# Fitting a helical minibinder to Ena/VASP-like protein

The target, Ena/VASP-like protein: LATPQSICQARASVMVYDDTSKKWVPIKPGQQGFSRINIYHNTASNTFRVVGVKLQDQQVVINYSIVKGLKYNQATPTFHQWRDARQVYGLNFASKEEATTFSNAMLFALNVLIRSLDKTKLGNIRLLSIVGPH

The starting minibinder, 64 residues long: MSKLERFKKLLEENPEELAKEMIKAKKSGESAKEAFIAAMSLVWMGRKDEAYEVLEEFLKEEEQ

A model of the two together, with the target as the first chain:
């Protein structure tokens, strides 16, 4: 019950946007290559994390908590991105199929985070969905 | 309209067509893809003038 469950796996290179060079660069300096990216769902807390492990050396290159309201942009069929106050993150997927698998899981996670708030507002009177926050 | 101004307009109005034209402008699609992704990312970030600079540099590299 407390063990997070993977809801998808996809291969991607994990990138960040470098403002100085105006280019996407590997999140780990000097490293290029694919990582296996999972989205883990902690069903007990209804939280989600993006965890990427480099295929070559099993180093964790990203461990990102998906927050409510995260804006996920599918810039191309194989390159997706999001940002926070510190960085802009990018995933360069190994295939369009893997990108679609990942984006579907990300959108699912974001919808669950939104519905958890909406379910709380609906918890006492689900039939009256226009009732304000609890 | 210059090629740069055409690219600027396409970036905002029809980015799929911009990508096709950038690939056509270079024989290597990877260089065009990298520039297109950078420009799209900058527009998404609200940094449109910087996206235009990426397009301008791309066009300078195209000329030989």
């Amino acid at each position: 019950l407390a063990t997070p469950q993977s809801i998808c796996q996809a291969r991607a290179s994990v990138m960040v946007y470098d403002d100085t060079s105006k280019k996407w660069v590997p999140i780990k300096p000097g490293q290029q290559g694919f990582s296996r990216i999972n989205i883990y769902h902690n069903t007990a807390s209804n939280t989600f994390r993006v965890v990427g492990v480099k295929l070559q050396d099993q180093q964790v290159v990203i461990n990102y908590s998906i927050v409510k309201g995260l804006k996920y942009n599918q810039a191309t069929p194989t390159f997706h991105q999001w940002r926070d106050a510190r960085q802009v993150y990018g995933l360069n997927f190994a295939s369009k199929e893997e990108a679609t698998t990942f984006s579907n899981a990300m959108l699912f996670a974001l919808n669950v985070l939104i519905r958890s708030l909406d379910k709380t507002k609906l918890g006492n009177i689900r039939l009256l969905s226009i009732v304000g926050p609890h | 309209m210059s090629k740069l101004e055409r690219f600027k307009k396409l970036l905002e109005e029809n980015p799929e067509e911009l990508a096709k034209e950038m690939i056509k402008a270079k024989k290597s699609g990877e260089s065009a893809k990298e520039a297109f992704i950078a420009a799209m990312s900058l527009v998404w970030m609200g940094r449109k003038d910087e996206a235009y600079e990426v397009l301008e540099e791309f066009l300078k590299e195209e000329e030989q």

The site spans the target's strands and nearby loops, with binder helix 3 lying across it. On that helix, Phe36 meets target Thr76, Ile37 meets target Phe79, and Ser41 hydrogen-bonds to target Trp24 and Gln81. Binder Leu42, Trp44 and Met45 cover a surface that includes target Tyr17 and Arg83, while charged binder residues beyond the helix pair with target Asp19 and Lys22.

All structures and binding effects here are computed predictions, so experiments could tell a different story. Each variant makes one or more swaps in the best design so far.

## The charged edge and the supporting helices

Problem: What does E53L, in binder helix 4, do?

Solution: It is predicted to destabilize the complex. Glu53 forms a salt bridge with target Lys22, which leucine cannot do, and the variant has no reliable placement on the target. The lost charge may be responsible, and the starting design stays.

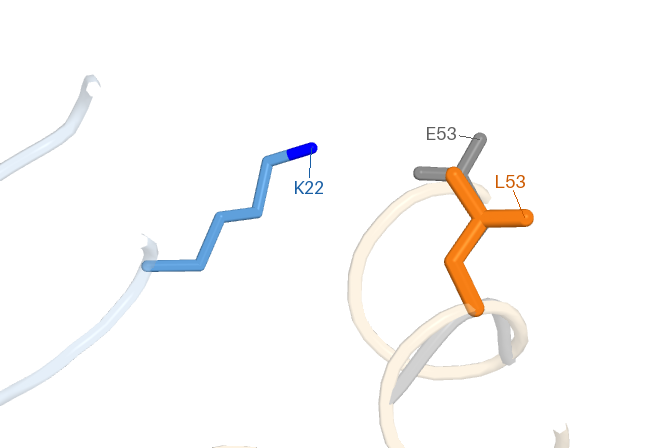
E53L overlaid on the earlier pose near target Lys22, with the old side chain gray, the new one orange and target residues blue. Each close-up shows one of several predicted models, with close polar atoms joined by dashes; the text follows the consensus of the predictions, so the two can differ.

Problem: How does I23L, in helix 2, fare?

Solution: The swap is predicted to be neutral. Neither of these similarly sized hydrophobic residues keeps contact with the target, and the change is not carried forward.

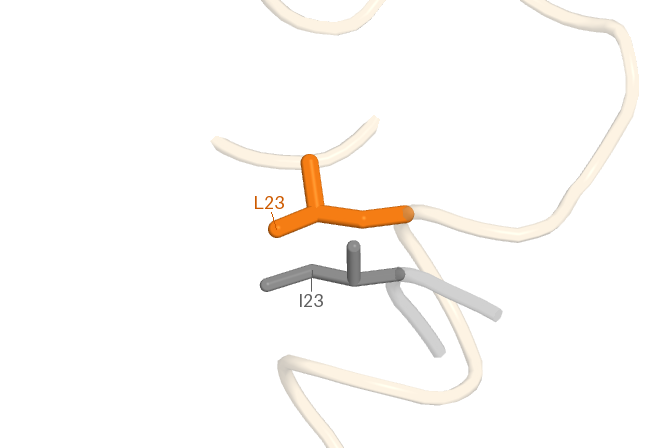
I23L, with no target residue near enough to draw.

## Helix 3 and the target's strands

Problem: What happens when F36L and I37A in helix 3 join R47P in the following loop?

Solution: The combination is predicted to be damaging and is dropped. The original residues touch target Thr76, Phe79 and Asp19, respectively, whereas the variant's pose is uncertain. Smaller side chains, a lost salt bridge or proline's rigidity could each contribute.

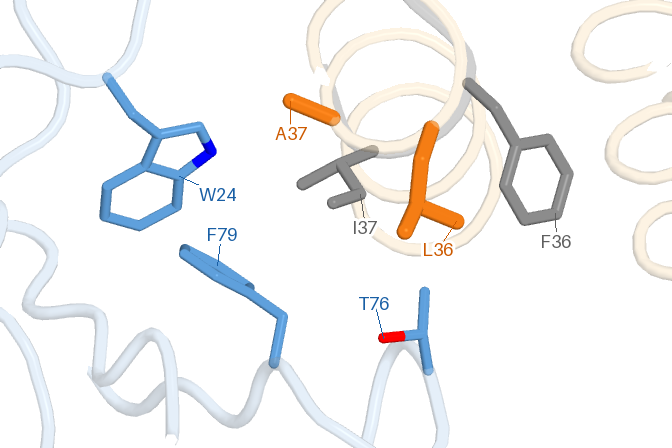
I37A and F36L overlaid on the earlier pose, with target Trp24, Thr76 and Phe79.

Problem: What about F36L with M40R in helix 3 and E62A in helix 4?

Solution: This set is predicted to stabilize the complex and becomes the best design so far. Leu36 retains phenylalanine's contact with target Thr76. Where Met40 only grazes target Ala75, Arg40 rests against it and hydrogen-bonds to its backbone. Binder position 62 has no lasting contact either way. The new bond is a plausible explanation, but no swap is tested alone.

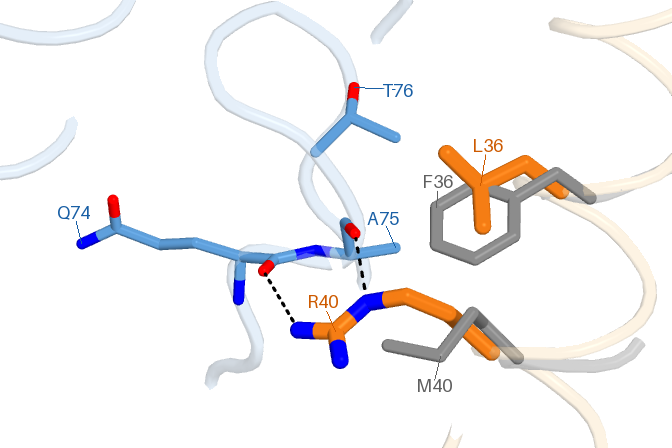
M40R and F36L beside target Gln74, Ala75 and Thr76.

Problem: How does helix 3 respond to R40L, L42Q and W44S?

Solution: They are predicted to be highly deleterious and are discarded. Beforehand, Arg40 bonds to target Ala75, Leu42 leans on target Tyr17, and Trp44 lies against target Lys71, Asn73, Gln81, Trp82 and Arg83. Afterward, no dependable pose emerges, and the blame cannot be divided among the swaps.

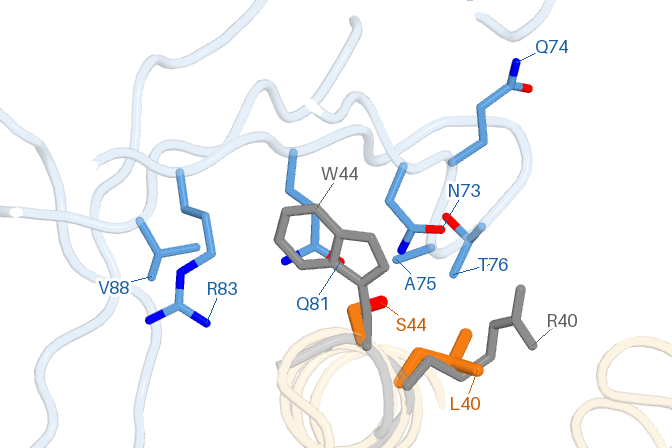
W44S and R40L overlaid on the earlier pose, with target residues including Asn73, Ala75 and Arg83.

Problem: What does W44G do by itself?

Solution: It is predicted to destabilize the complex severely. Glycine removes the broad ring that lies against the target's strands, leaving the binder's position unresolved. Both lost packing and glycine's poor fit to helices probably matter.

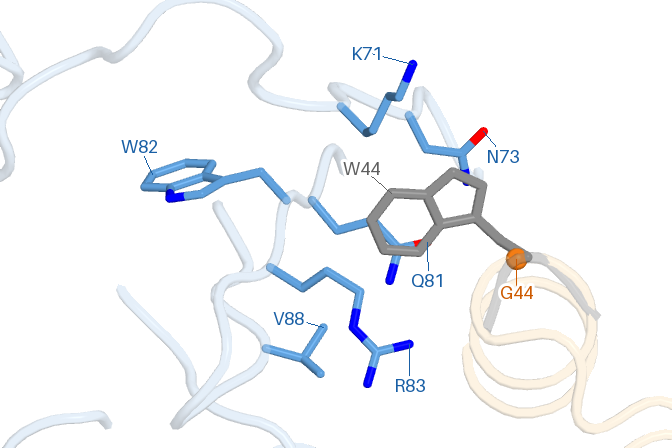
W44G overlaid on the earlier pose, with target residues including Asn73, Trp82 and Arg83.

Problem: And W44P at the same position?

Solution: Proline is also predicted to be very damaging, so Trp44 stays. Again there is no trustworthy pose. Proline cannot cover tryptophan's surface and, lacking a backbone hydrogen-bond donor, may distort the helix.

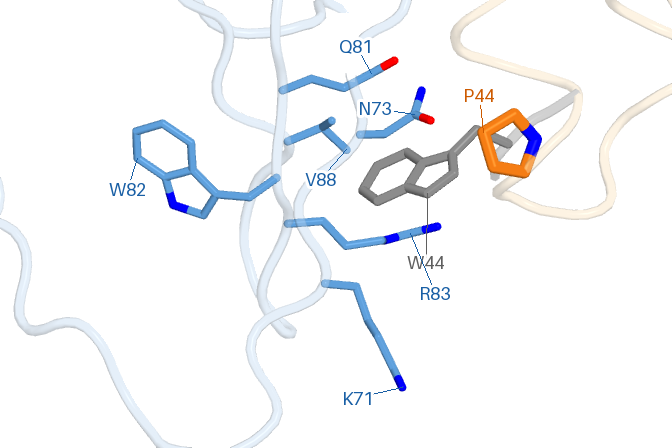
W44P overlaid on the earlier pose, with target residues including Lys71, Gln81 and Arg83.

Problem: What comes of A38N, also in helix 3?

Solution: It is predicted to be advantageous and is kept. Ala38 makes no consistent contact, while asparagine brushes target Tyr17, Lys22 and Trp24. Its polar amide may suit this mix of aromatic and charged neighbors, though such light contact is thin evidence.

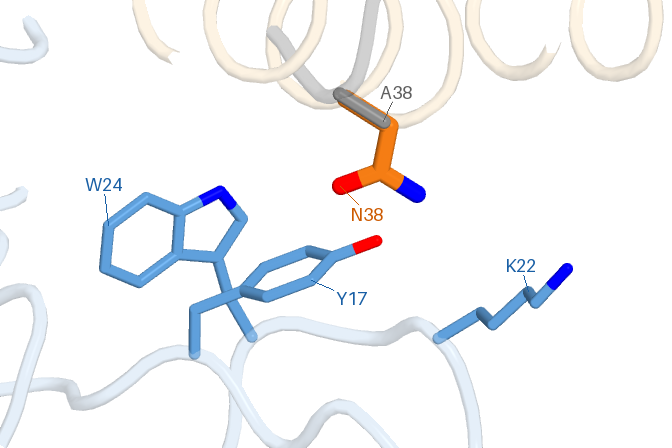
A38N beside target Tyr17, Lys22 and Trp24.

Problem: How do I37V, W44T and M45D fare together?

Solution: They are predicted to be strongly deleterious, and none is retained. Ile37 normally meets target Phe79, Trp44 covers its broad patch, and Met45 sits against target Tyr17 and Val88. The variant cannot be placed reliably, perhaps because the side chains shrink and aspartate brings charge to a hydrophobic spot.

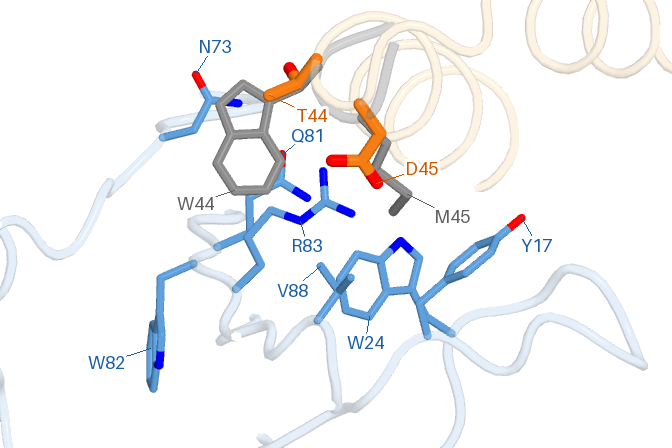
W44T and M45D overlaid on the earlier pose, with target residues including Tyr17, Arg83 and Val88.

Problem: What is the effect of M45I alone?

Solution: It is predicted to destabilize the complex greatly, so Met45 remains. Methionine's fit against target Tyr17 and Val88 gives way to an uncertain pose. Hydrophobicity alone seems insufficient: shorter, branched isoleucine may lack the necessary reach and flexibility.

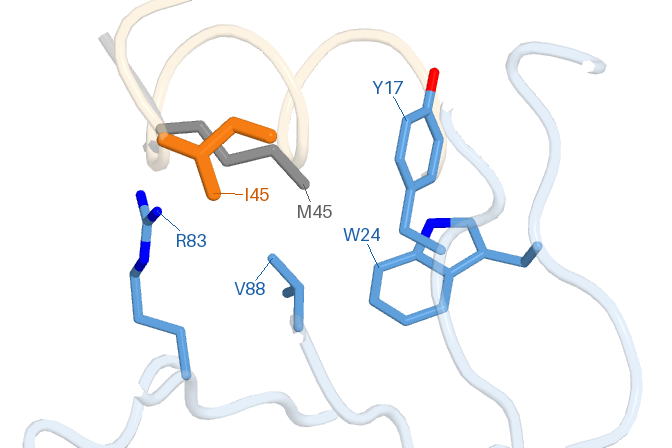
M45I with target Tyr17, Trp24, Arg83 and Val88.

## Behind the binding face

Problem: What does F7W do in helix 1?

Solution: It is predicted to be beneficial and joins the best design so far. Neither residue steadily touches the target, so contacts do not explain the gain. The larger ring might support the binder's own fold.

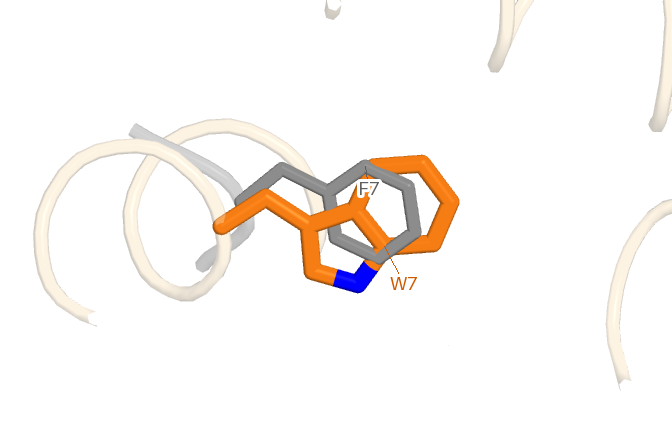
F7W, with no target residue within drawing range.

Problem: How does I23L fare in this updated binder?

Solution: Now it is predicted to be deleterious, and Ile23 stays. The position still makes no regular target contact with either residue. Since the same swap is neutral in the starting design, its effect may depend on the intervening changes.

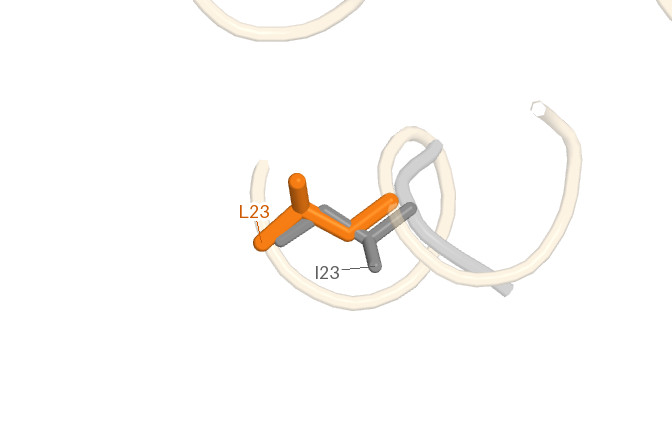
I23L, with no target residue close enough to show.

## Around target Tyr17 and Asp19

Problem: What follows from L42I in helix 3?

Solution: The swap is predicted to be damaging and is set aside. Both residues rest on target Tyr17, so the contact alone offers no explanation. Isoleucine branches nearer the backbone, which may suit the helix or the ring less well.

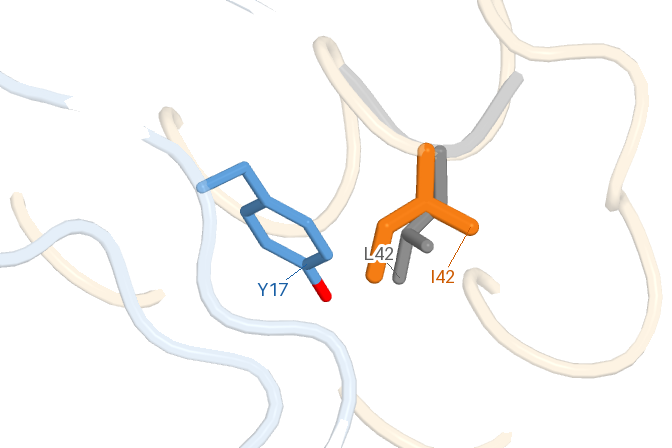
L42I beside target Tyr17.

Problem: What about R47Y, in the loop after helix 3?

Solution: It is predicted to destabilize the complex sharply, so Arg47 is retained. Arginine forms a salt bridge with target Asp19, despite lying near the positive target Lys22. Tyrosine holds no steady contact, and the bridge from binder Glu50 to target Lys22 also disappears. Arg47 may therefore help position this whole charged edge.

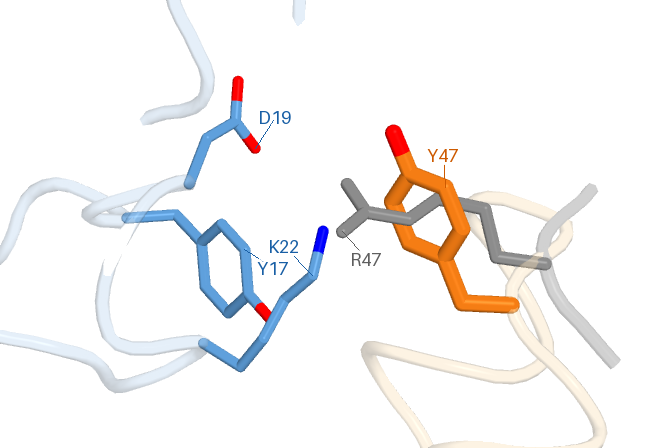
R47Y with target Tyr17, Asp19 and Lys22.

## The scaffold and the contact helix

Problem: What do K3R and E12D in helix 1 do alongside A25L in helix 2?

Solution: Together they are predicted to be deleterious and are left behind. None of these positions engages the target consistently before or after, leaving the cause unexplained.

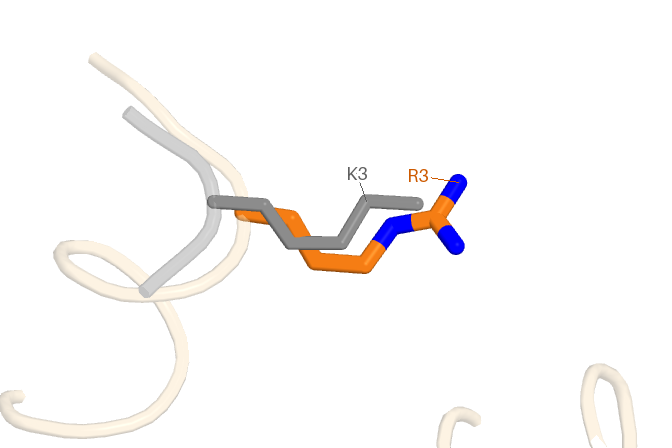
K3R, with no target residue near enough to appear.

Problem: How does W44S behave on its own?

Solution: It is predicted to be severely damaging and is rejected. Serine hydrogen-bonds to target Asn73 but gives up tryptophan's packing against target Lys71, Asn73, Gln81, Trp82 and Arg83. A small polar contact apparently cannot replace that coverage.

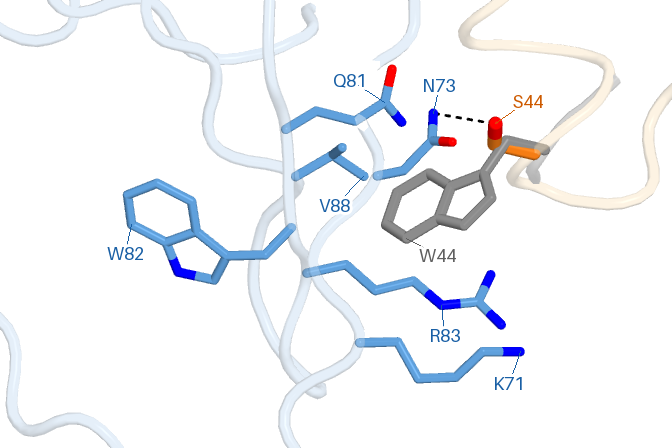
W44S with target residues including Asn73, Gln81, Trp82 and Arg83.

## The assembled interface

The best design overall carries F7W, F36L, A38N, M40R and E62A, and is predicted to form a far more stable complex than the starting binder.

Its sequence: MSKLERWKKLLEENPEELAKEMIKAKKSGESAKEALINARSLVWMGRKDEAYEVLEEFLKEAEQ

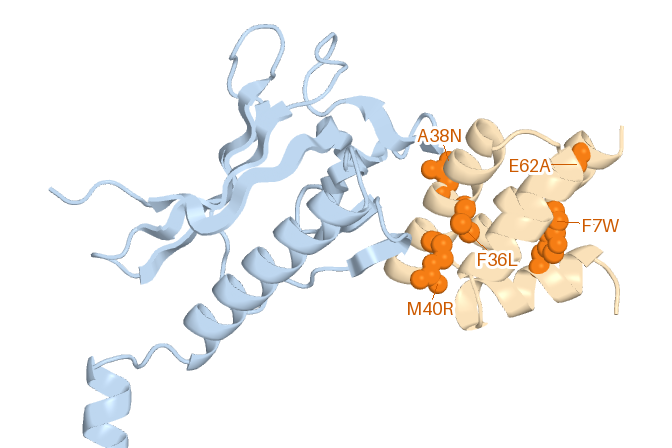
The whole complex, with the target pale blue, the binder pale orange and side chains changed from the start as orange spheres.

The predictions favor a helix that presents a broad aromatic ring at binder position 44, flexible methionine at 45, and leucine over isoleucine at 42. Hydrophobic Leu36 and Ile37 and hydrogen-bonding Arg40 and Ser41 complete that face, although their individual contributions are not isolated. Asn38 at the binder's rim and Trp7 away from the interface are also favored.

Beyond the helix, the predictions favor complementary charges: binder Arg47 for target Asp19, and acidic residues near target Lys22. Binder Glu50 keeps that pairing in the best design, while Glu53 shares it at the start. The changes to avoid are small residues or proline at 44, isoleucine at 45, and loss of charge at 47 or 53. Even mild swaps away from the target need rechecking as the rest of the binder changes.